Biochemist: The target is bacterial YcfA: MKSISGKQLCKIVEQKGWVLKRITGSHHIYENPELEQILSIPVHRNQDLKVGTLRALMKIARLSEEDLL

The starting antibody Fv is: VH: QVQLVQSGAEVKKPGASVKVSCKGSGYTITEYLLHWVRQAPGQRLEWIGEIDPQYGETRYNQKFKGRVTLTVDISASTAYMELSSLRSEDTAVYYCARDDDKLVPAIWGQGTLVTVSS VL: DVVMTQSPLSLPVTPGEPASISCRSSQSLLDSDGDNLLNWYLQKPGQSPQLLIYGASNRASGVPDRFSGSGSGTDFTLKISRVEAEDVGVYYCMQAYKDTITFGQGTKVEIK

A model of the two together, with the target as the first chain:
Amino acid sequence: MKSISGKQLCKIVEQKGWVLKRITGSHHIYENPELEQILSIPVHRNQDLKVGTLRALMKIARLSEEDLL
Amino acid sequence: QVQLVQSGAEVKKPGASVKVSCKGSGYTITEYLLHWVRQAPGQRLEWIGEIDPQYGETRYNQKFKGRVTLTVDISASTAYMELSSLRSEDTAVYYCARDDDKLVPAIWGQGTLVTVSS
Amino acid sequence: DVVMTQSPLSLPVTPGEPASISCRSSQSLLDSDGDNLLNWYLQKPGQSPQLLIYGASNRASGVPDRFSGSGSGTDFTLKISRVEAEDVGVYYCMQAYKDTITFGQGTKVEIK
Repeated sequence: MKSISGKQLCKIVEQKGWVLKRITGSHHIYENPELEQILSIPVHRNQDLKVGTLRALMKIARLSEEDLL
Repeated sequence: QVQLVQSGAEVKKPGASVKVSCKGSGYTITEYLLHWVRQAPGQRLEWIGEIDPQYGETRYNQKFKGRVTLTVDISASTAYMELSSLRSEDTAVYYCARDDDKLVPAIWGQGTLVTVSS
Repeated sequence: DVVMTQSPLSLPVTPGEPASISCRSSQSLLDSDGDNLLNWYLQKPGQSPQLLIYGASNRASGVPDRFSGSGSGTDFTLKISRVEAEDVGVYYCMQAYKDTITFGQGTKVEIK
């Protein structure tokens, strides 16, 4: 699986109903009212997320690899 | 007020290791990316690497990969840079630097002089 | 690696006069959001670097308005409209576009 940046992941989760609630330092904090969950996405300039971090965030956000395309 | 305070100067022999500490205060250490940068005498600033303390994720300048390890002790609000197999050209002032809310290194420690001599 | 090239490397100035420092990147620093990931730092003698300009043109908090940054893509300029004695030191441009951070060689500004 090829990774994407934190910025790109932010855009994808917004399209999936996640709402940006605050920015805490280098992390963007999203909530999804339907899932009652919080998602902390690291945004480090244009860097791609490490694959392990991306997989963990995708699990919380209910994303598949197809959603990243 | 946000502060980064580094450990004191070190003198090492070639082949040894050094571990420099960087204690953060006035903020929650897990919220910000932390960088390490060095400056050899008369030379430009050189980025060593960075750590995201929330995820324990590190990125290294390829020049130092294999010799540098970045870690964080969250409970002590302290980051560490360990550089192994020291050479004389590793003599430099080592800085830690924290990103600000614009995601730019803006808060710098006072620097730690590491001298490598036989 | 992204190579950052500054000119001049030495800049003797008379107080009250303008100064200008050029920085060129080997790759574009303009990202898809329209942001230039180019920053300027001043390192005064014996001190840690301090942020002056971020995103090519934005002054950091507490930086006097005599400092300004401009440029986009690969060519960037730092200007000091009227140099003061406390402005002496070494100025660095720095790119933080993606995987690496690299600094220019530095421009030493000193009073002549």

Structural biologist: All structures and binding effects here are computed, not measured.

Biochemist: Numbering sequentially along each chain, the first trial makes heavy-chain D to Q at position 52 and E to Q at position 57. What happens?

Structural biologist: The pair is predicted to be very harmful. In the starting design, our reference, these CDR-H2 acids both form hydrogen bonds: D52 with target H27 and H44, and E57 with target T53. The variant cannot be placed reliably on the target, and neither substitution can be blamed alone.

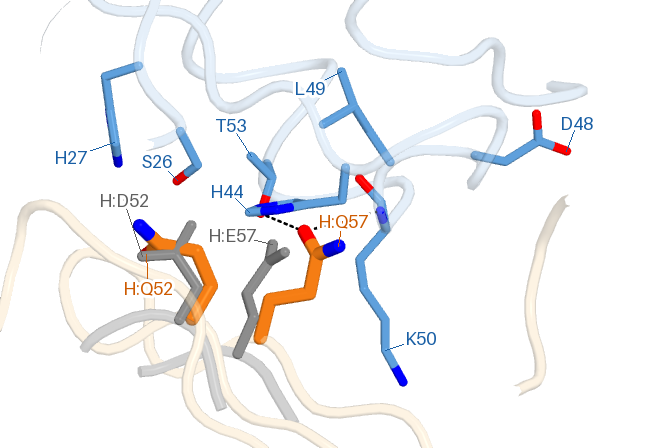
Heavy-chain D to Q at position 52 and E to Q at position 57 near target H27, H44 and T53, with old side chains gray, new ones orange and target residues blue. Each close-up shows one of several predicted models, with close polar atoms joined by dashes; the description keeps to bonds found in a majority of the models.

Biochemist: What about light-chain L to Y at position 37?

Structural biologist: It ranks about level, so the reference stays. Leucine only grazes target N46, whereas tyrosine rests against target R45 and N46 and hydrogen-bonds to K7. Light-chain D31 and K98 each lose a contact, which may offset the gain.

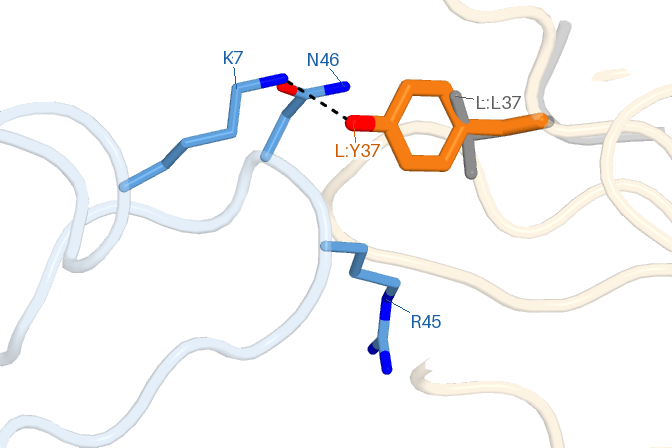
Light-chain L to Y at position 37, with target K7, R45 and N46.

Biochemist: And heavy-chain L to T at position 103?

Structural biologist: This is predicted to improve binding and becomes the reference. The smaller, polar CDR-H3 residue stays against target S26 but leaves V43, while heavy-chain D101 gains a hydrogen bond to the target's G25 backbone. Less bulk may let the two loops settle together.

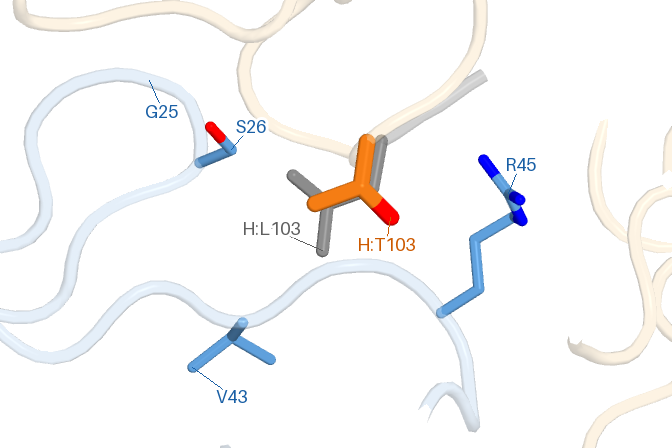
Heavy-chain L to T at position 103, with target G25, S26 and V43.

Biochemist: How does heavy-chain E to Y at position 31 fare?

Structural biologist: It ranks higher and is carried forward too. This CDR-H1 position keeps its contact with target T24 and its backbone hydrogen bond with S26, and the ring now reaches H27 and I29. Covering more of those target strands with a broad aromatic face probably helps. Heavy-chain Y55 also picks up target L57.

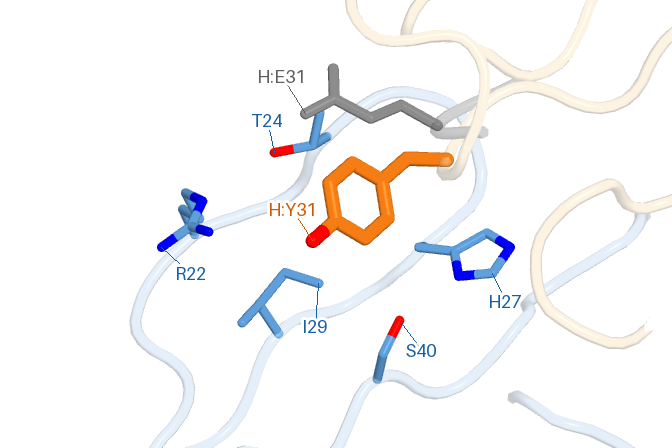
Heavy-chain E to Y at position 31, with target T24, H27 and I29.

Biochemist: Next come heavy-chain Q to Y at position 54 and R to I at position 59.

Structural biologist: That variant is less likely to bind, by the model. Tyrosine touches target H27 and S40 without glutamine's hydrogen bonds to them. Isoleucine still meets target Q47 but lacks arginine's hydrogen bonds to Q47 and the D48 backbone. Either loss of polar pairing could matter.

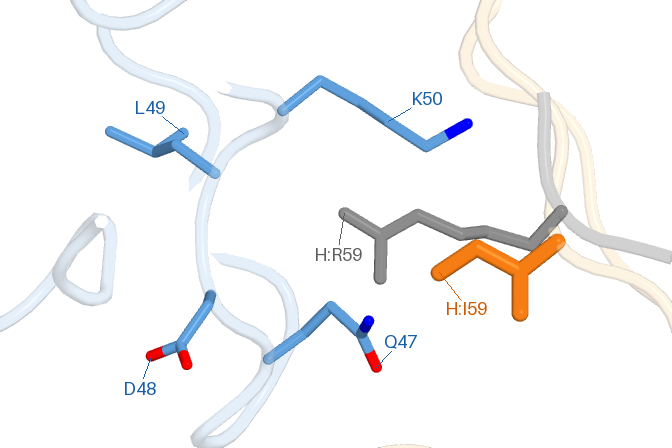
Heavy-chain R to I at position 59, with target Q47, D48 and K50.

Biochemist: What does light-chain L to Y at position 37 do on the current reference?

Structural biologist: It is predicted to be harmless but no help, and is not kept. The tyrosine again reaches target K7, R45 and N46. Elsewhere, light-chain Y97 gains a backbone hydrogen bond with target N46, while heavy-chain Y55 parts from target L57.

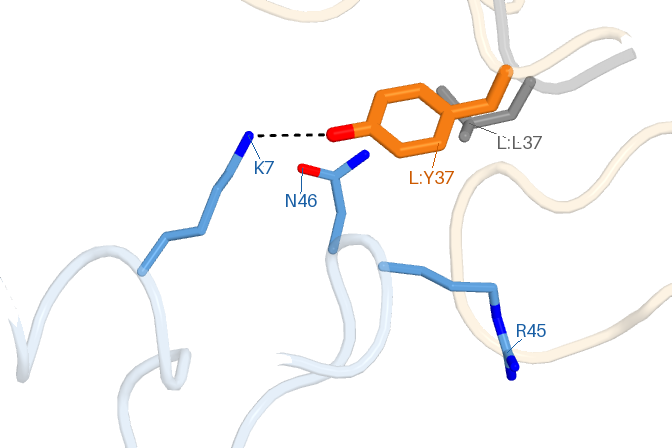
Light-chain L to Y at position 37, beside target K7, R45 and N46.

Biochemist: Suppose the heavy chain takes L to F at position 33 and Y to L at position 55.

Structural biologist: The modelled interface deteriorates. Phenylalanine keeps target H44 and adds S26. However, Y55 lies against target H27, P42, T53 and L57 and hydrogen-bonds to the S40 backbone, while leucine merely brushes P42 and T53. Losing the ring and hydroxyl is a plausible cause, though the trial does not separate the substitutions.

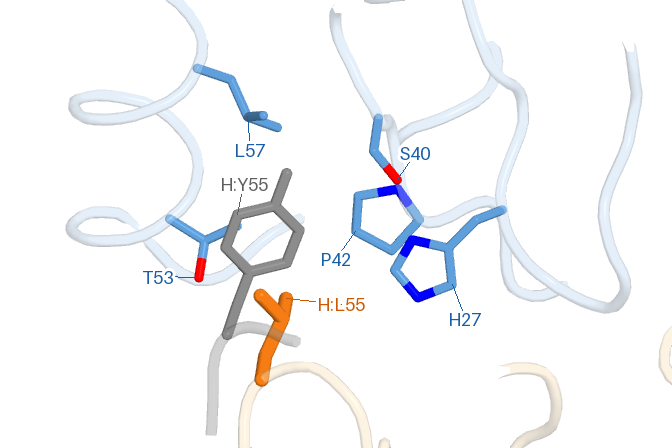
Heavy-chain Y to L at position 55, with target H27, S40, P42, T53 and L57.

Biochemist: And light-chain A to D at position 96?

Structural biologist: It is predicted to impair binding. The CDR-L3 backbone still hydrogen-bonds to target R45, and aspartate adds contact with that arginine, though no salt bridge. The contacts do not explain the decline.

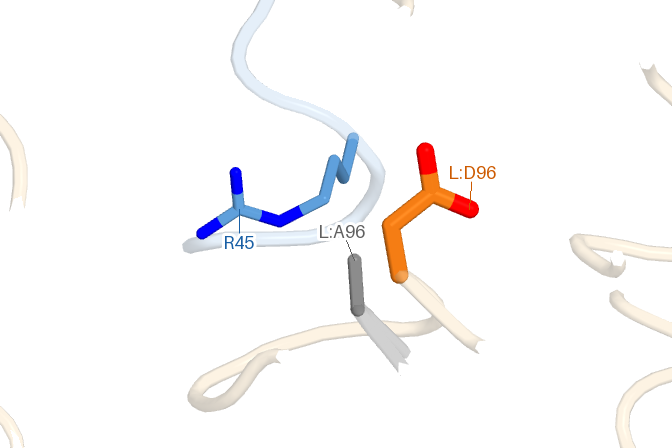
Light-chain A to D at position 96, with target R45.

Biochemist: What follows from heavy-chain E to R at position 57?

Structural biologist: The design ranks far lower. Glutamate lies along target K50 and hydrogen-bonds to its backbone and to T53. With arginine, no dependable binding arrangement emerges. A longer, positive side chain presumably sits badly beside that lysine.

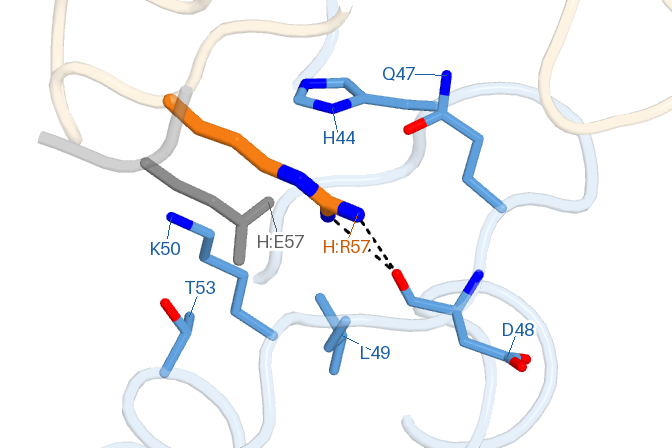
Heavy-chain E to R at position 57, with target K50 and T53.

Biochemist: Now take heavy-chain R to N at position 59 with light-chain D to Y at position 33.

Structural biologist: Together they are predicted to impair binding severely. Asparagine keeps a hydrogen bond to target Q47 but misses D48 and K50. Tyrosine trades aspartate's salt bridge to target K7 for contact with K7, Q8 and K11. The antibody also shifts, taking heavy-chain Y31 off target H27 and I29. Each substitution's share is unclear.

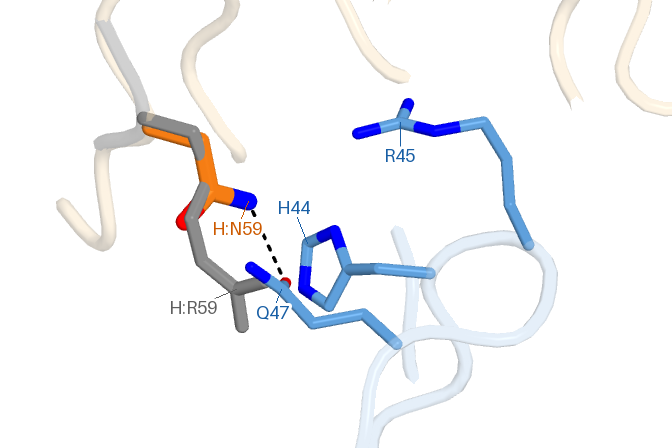
Heavy-chain R to N at position 59 near target H44, R45 and Q47, with the old binder laid onto the new pose.

Biochemist: How about heavy-chain D to I at position 101 and light-chain K to L at position 98?

Structural biologist: This combination is predicted to be harmful. Isoleucine's side chain cannot replace aspartate's hydrogen bond to the target's G25 backbone. Leucine retains a backbone hydrogen bond to target Q47 but loses the one to R45, along with contact with N46. Both target loops may prefer polar partners here.

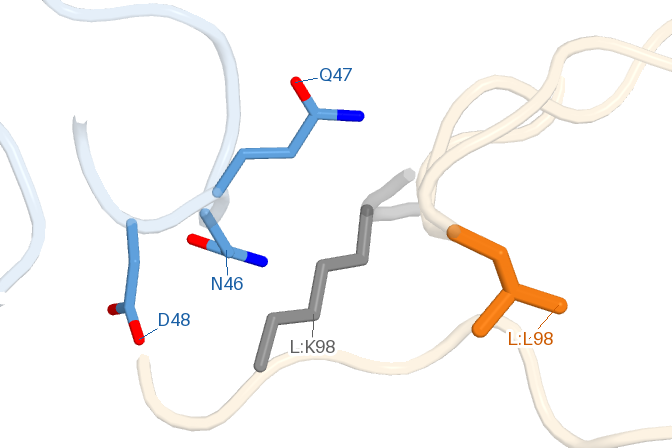
Light-chain K to L at position 98, with target N46, Q47 and D48.

Biochemist: And heavy-chain R to K at position 59?

Structural biologist: By the model, it is far less likely to bind. Arginine hydrogen-bonds to target Q47 and the D48 backbone despite the like charge of nearby K50, whereas the lysine variant has no trustworthy placement. Since charge is conserved, arginine's reach and branched hydrogen-bonding tip seem to be what count.

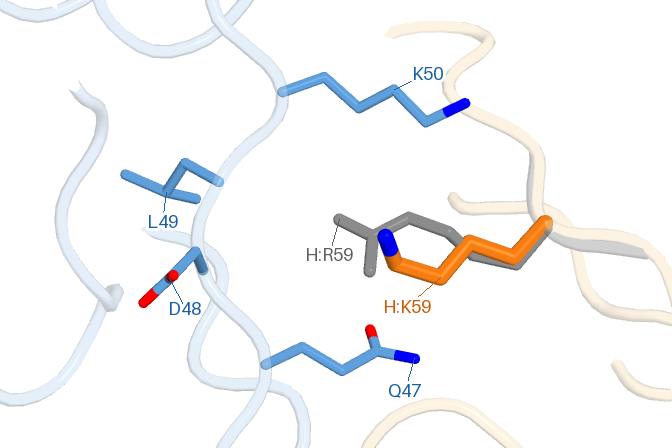
Heavy-chain R to K at position 59 near target Q47, D48 and K50, with the variant laid onto the earlier pose.

Biochemist: What comes of heavy-chain Y to S at position 31 plus light-chain D to E at position 33?

Structural biologist: They rank lower than the reference. Serine touches only target T24, giving up H27, I29 and the backbone hydrogen bond with S26. The longer light-chain acid moves its salt bridge from target K7 to K11. The result fits tyrosine's earlier benefit, although the switched bridge could contribute.

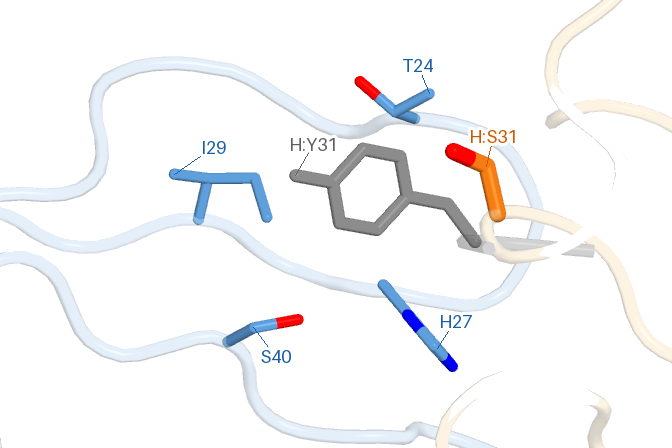
Heavy-chain Y to S at position 31, with target T24, H27 and I29.

Biochemist: Next come heavy-chain E to D at position 57 and light-chain L to Y at position 37.

Structural biologist: The modelled interface improves, and both enter the reference. Aspartate keeps the negative charge, the contact with target K50 and the hydrogen bond to T53, though not the one to K50's backbone. Tyrosine again engages target K7, R45 and N46. Because tyrosine alone is neutral, the shorter acid probably contributes, by itself or in combination, but its contacts do not show why.

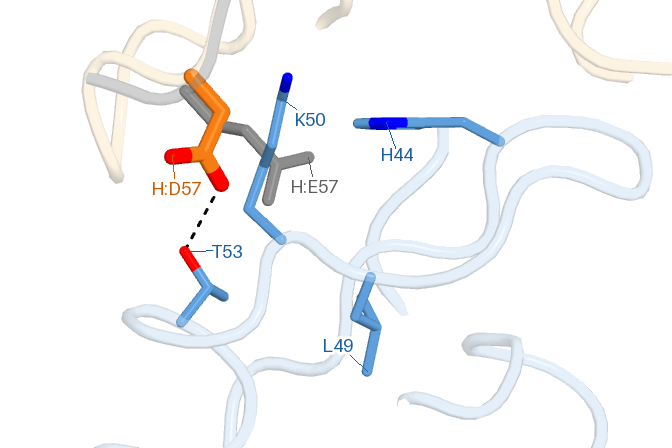
Heavy-chain E to D at position 57, with target K50 and T53.

Biochemist: Then what about light-chain Y to D at position 37?

Structural biologist: It ranks much lower. Aspartate forms a salt bridge with target K7 and a hydrogen bond to N46, but the ring's packing against R45 and N46 disappears. The antibody moves, and heavy-chain Y31 loses target T24, S26 and H27. Since leucine and tyrosine are both tolerated, this position appears to favor uncharged bulk.

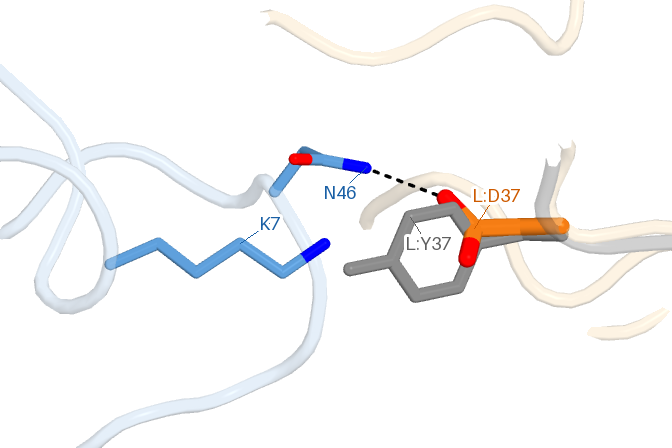
Light-chain Y to D at position 37 near target K7 and N46, with the old binder laid onto the new pose.

Biochemist: How does heavy-chain D to H at position 100 fare?

Structural biologist: Predicted binding is essentially unchanged, and the reference stands. Aspartate only skims target G25 and S26, and histidine only G25, so little seems to depend on this side chain.

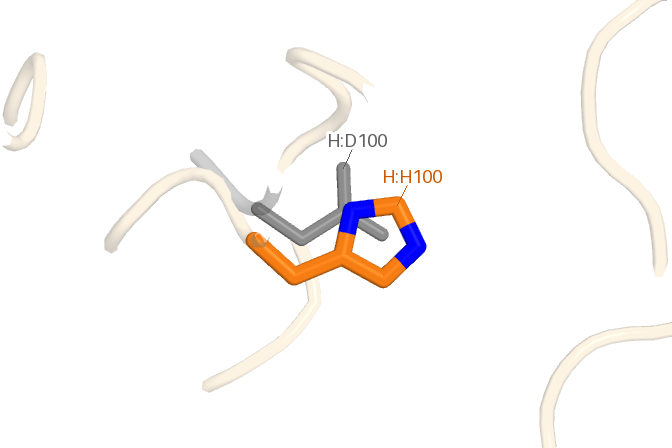
Heavy-chain D to H at position 100, with no target residue near enough to draw.

Biochemist: And heavy-chain T to S at position 30 with L to S at position 33 of the same chain?

Structural biologist: The model makes this pair less likely to bind. Position 30 hardly reaches target H27 either way. At position 33, serine hydrogen-bonds to target H44 instead of packing against it, and heavy-chain E50 loses its hydrogen bond to target Q47. New polar contacts, including those to target S26, may not make up for leucine's nonpolar surface, though neither substitution is tested alone.

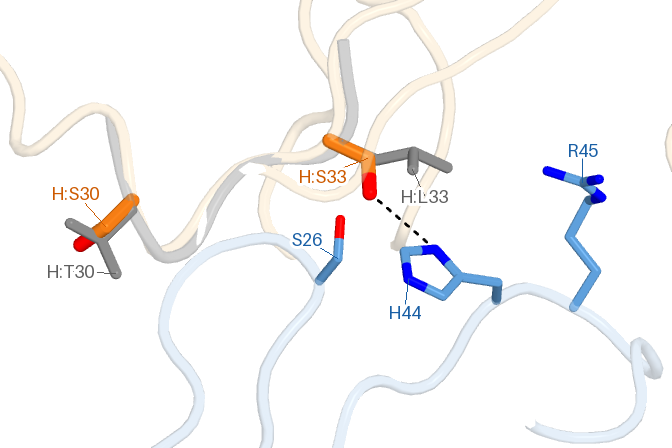
Heavy-chain T to S at position 30 and L to S at position 33, with target S26, H44 and R45.

Biochemist: Which design ranks highest overall?

Structural biologist: The one with heavy-chain Y31, D57 and T103 and light-chain Y37. It ranks far above the start, with a confidently predicted interface: VH: QVQLVQSGAEVKKPGASVKVSCKGSGYTITYYLLHWVRQAPGQRLEWIGEIDPQYGDTRYNQKFKGRVTLTVDISASTAYMELSSLRSEDTAVYYCARDDDKTVPAIWGQGTLVTVSS VL: DVVMTQSPLSLPVTPGEPASISCRSSQSLLDSDGDNYLNWYLQKPGQSPQLLIYGASNRASGVPDRFSGSGSGTDFTLKISRVEAEDVGVYYCMQAYKDTITFGQGTKVEIK

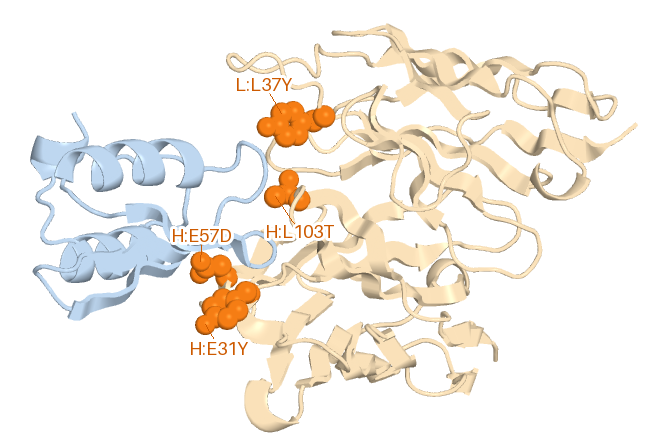
The final complex, with the target pale blue, the binder pale orange and side chains differing from the start as orange spheres.

Biochemist: So what does this target want from a binder?

Structural biologist: The predictions favor aromatic cover around a polar core. On the heavy chain, Y31 covers target T24, H27 and I29, Y55 covers P42 and T53, and L33 rests against H44. Heavy-chain D52 and Q54 supply hydrogen bonds around target H27, and heavy-chain E50 pairs with target R45. Beside target K50, the preferred heavy-chain residues are a short acid at 57 and specifically arginine at 59, while threonine suits heavy-chain 103 better than leucine.

On the light chain, the predictions favor acids at 31 and 33 facing target K7, a bulky uncharged residue at 37, and CDR-L3 backbone hydrogen bonds to target R45 and N46. They argue against acids at light-chain 37 or 96, arginine at heavy-chain 57, neutralizing heavy-chain 52 and 57 together, and probably shrinking the heavy-chain tyrosines at 31 and 55. An extra charge pair is not predicted to be worth disturbing the surrounding fit.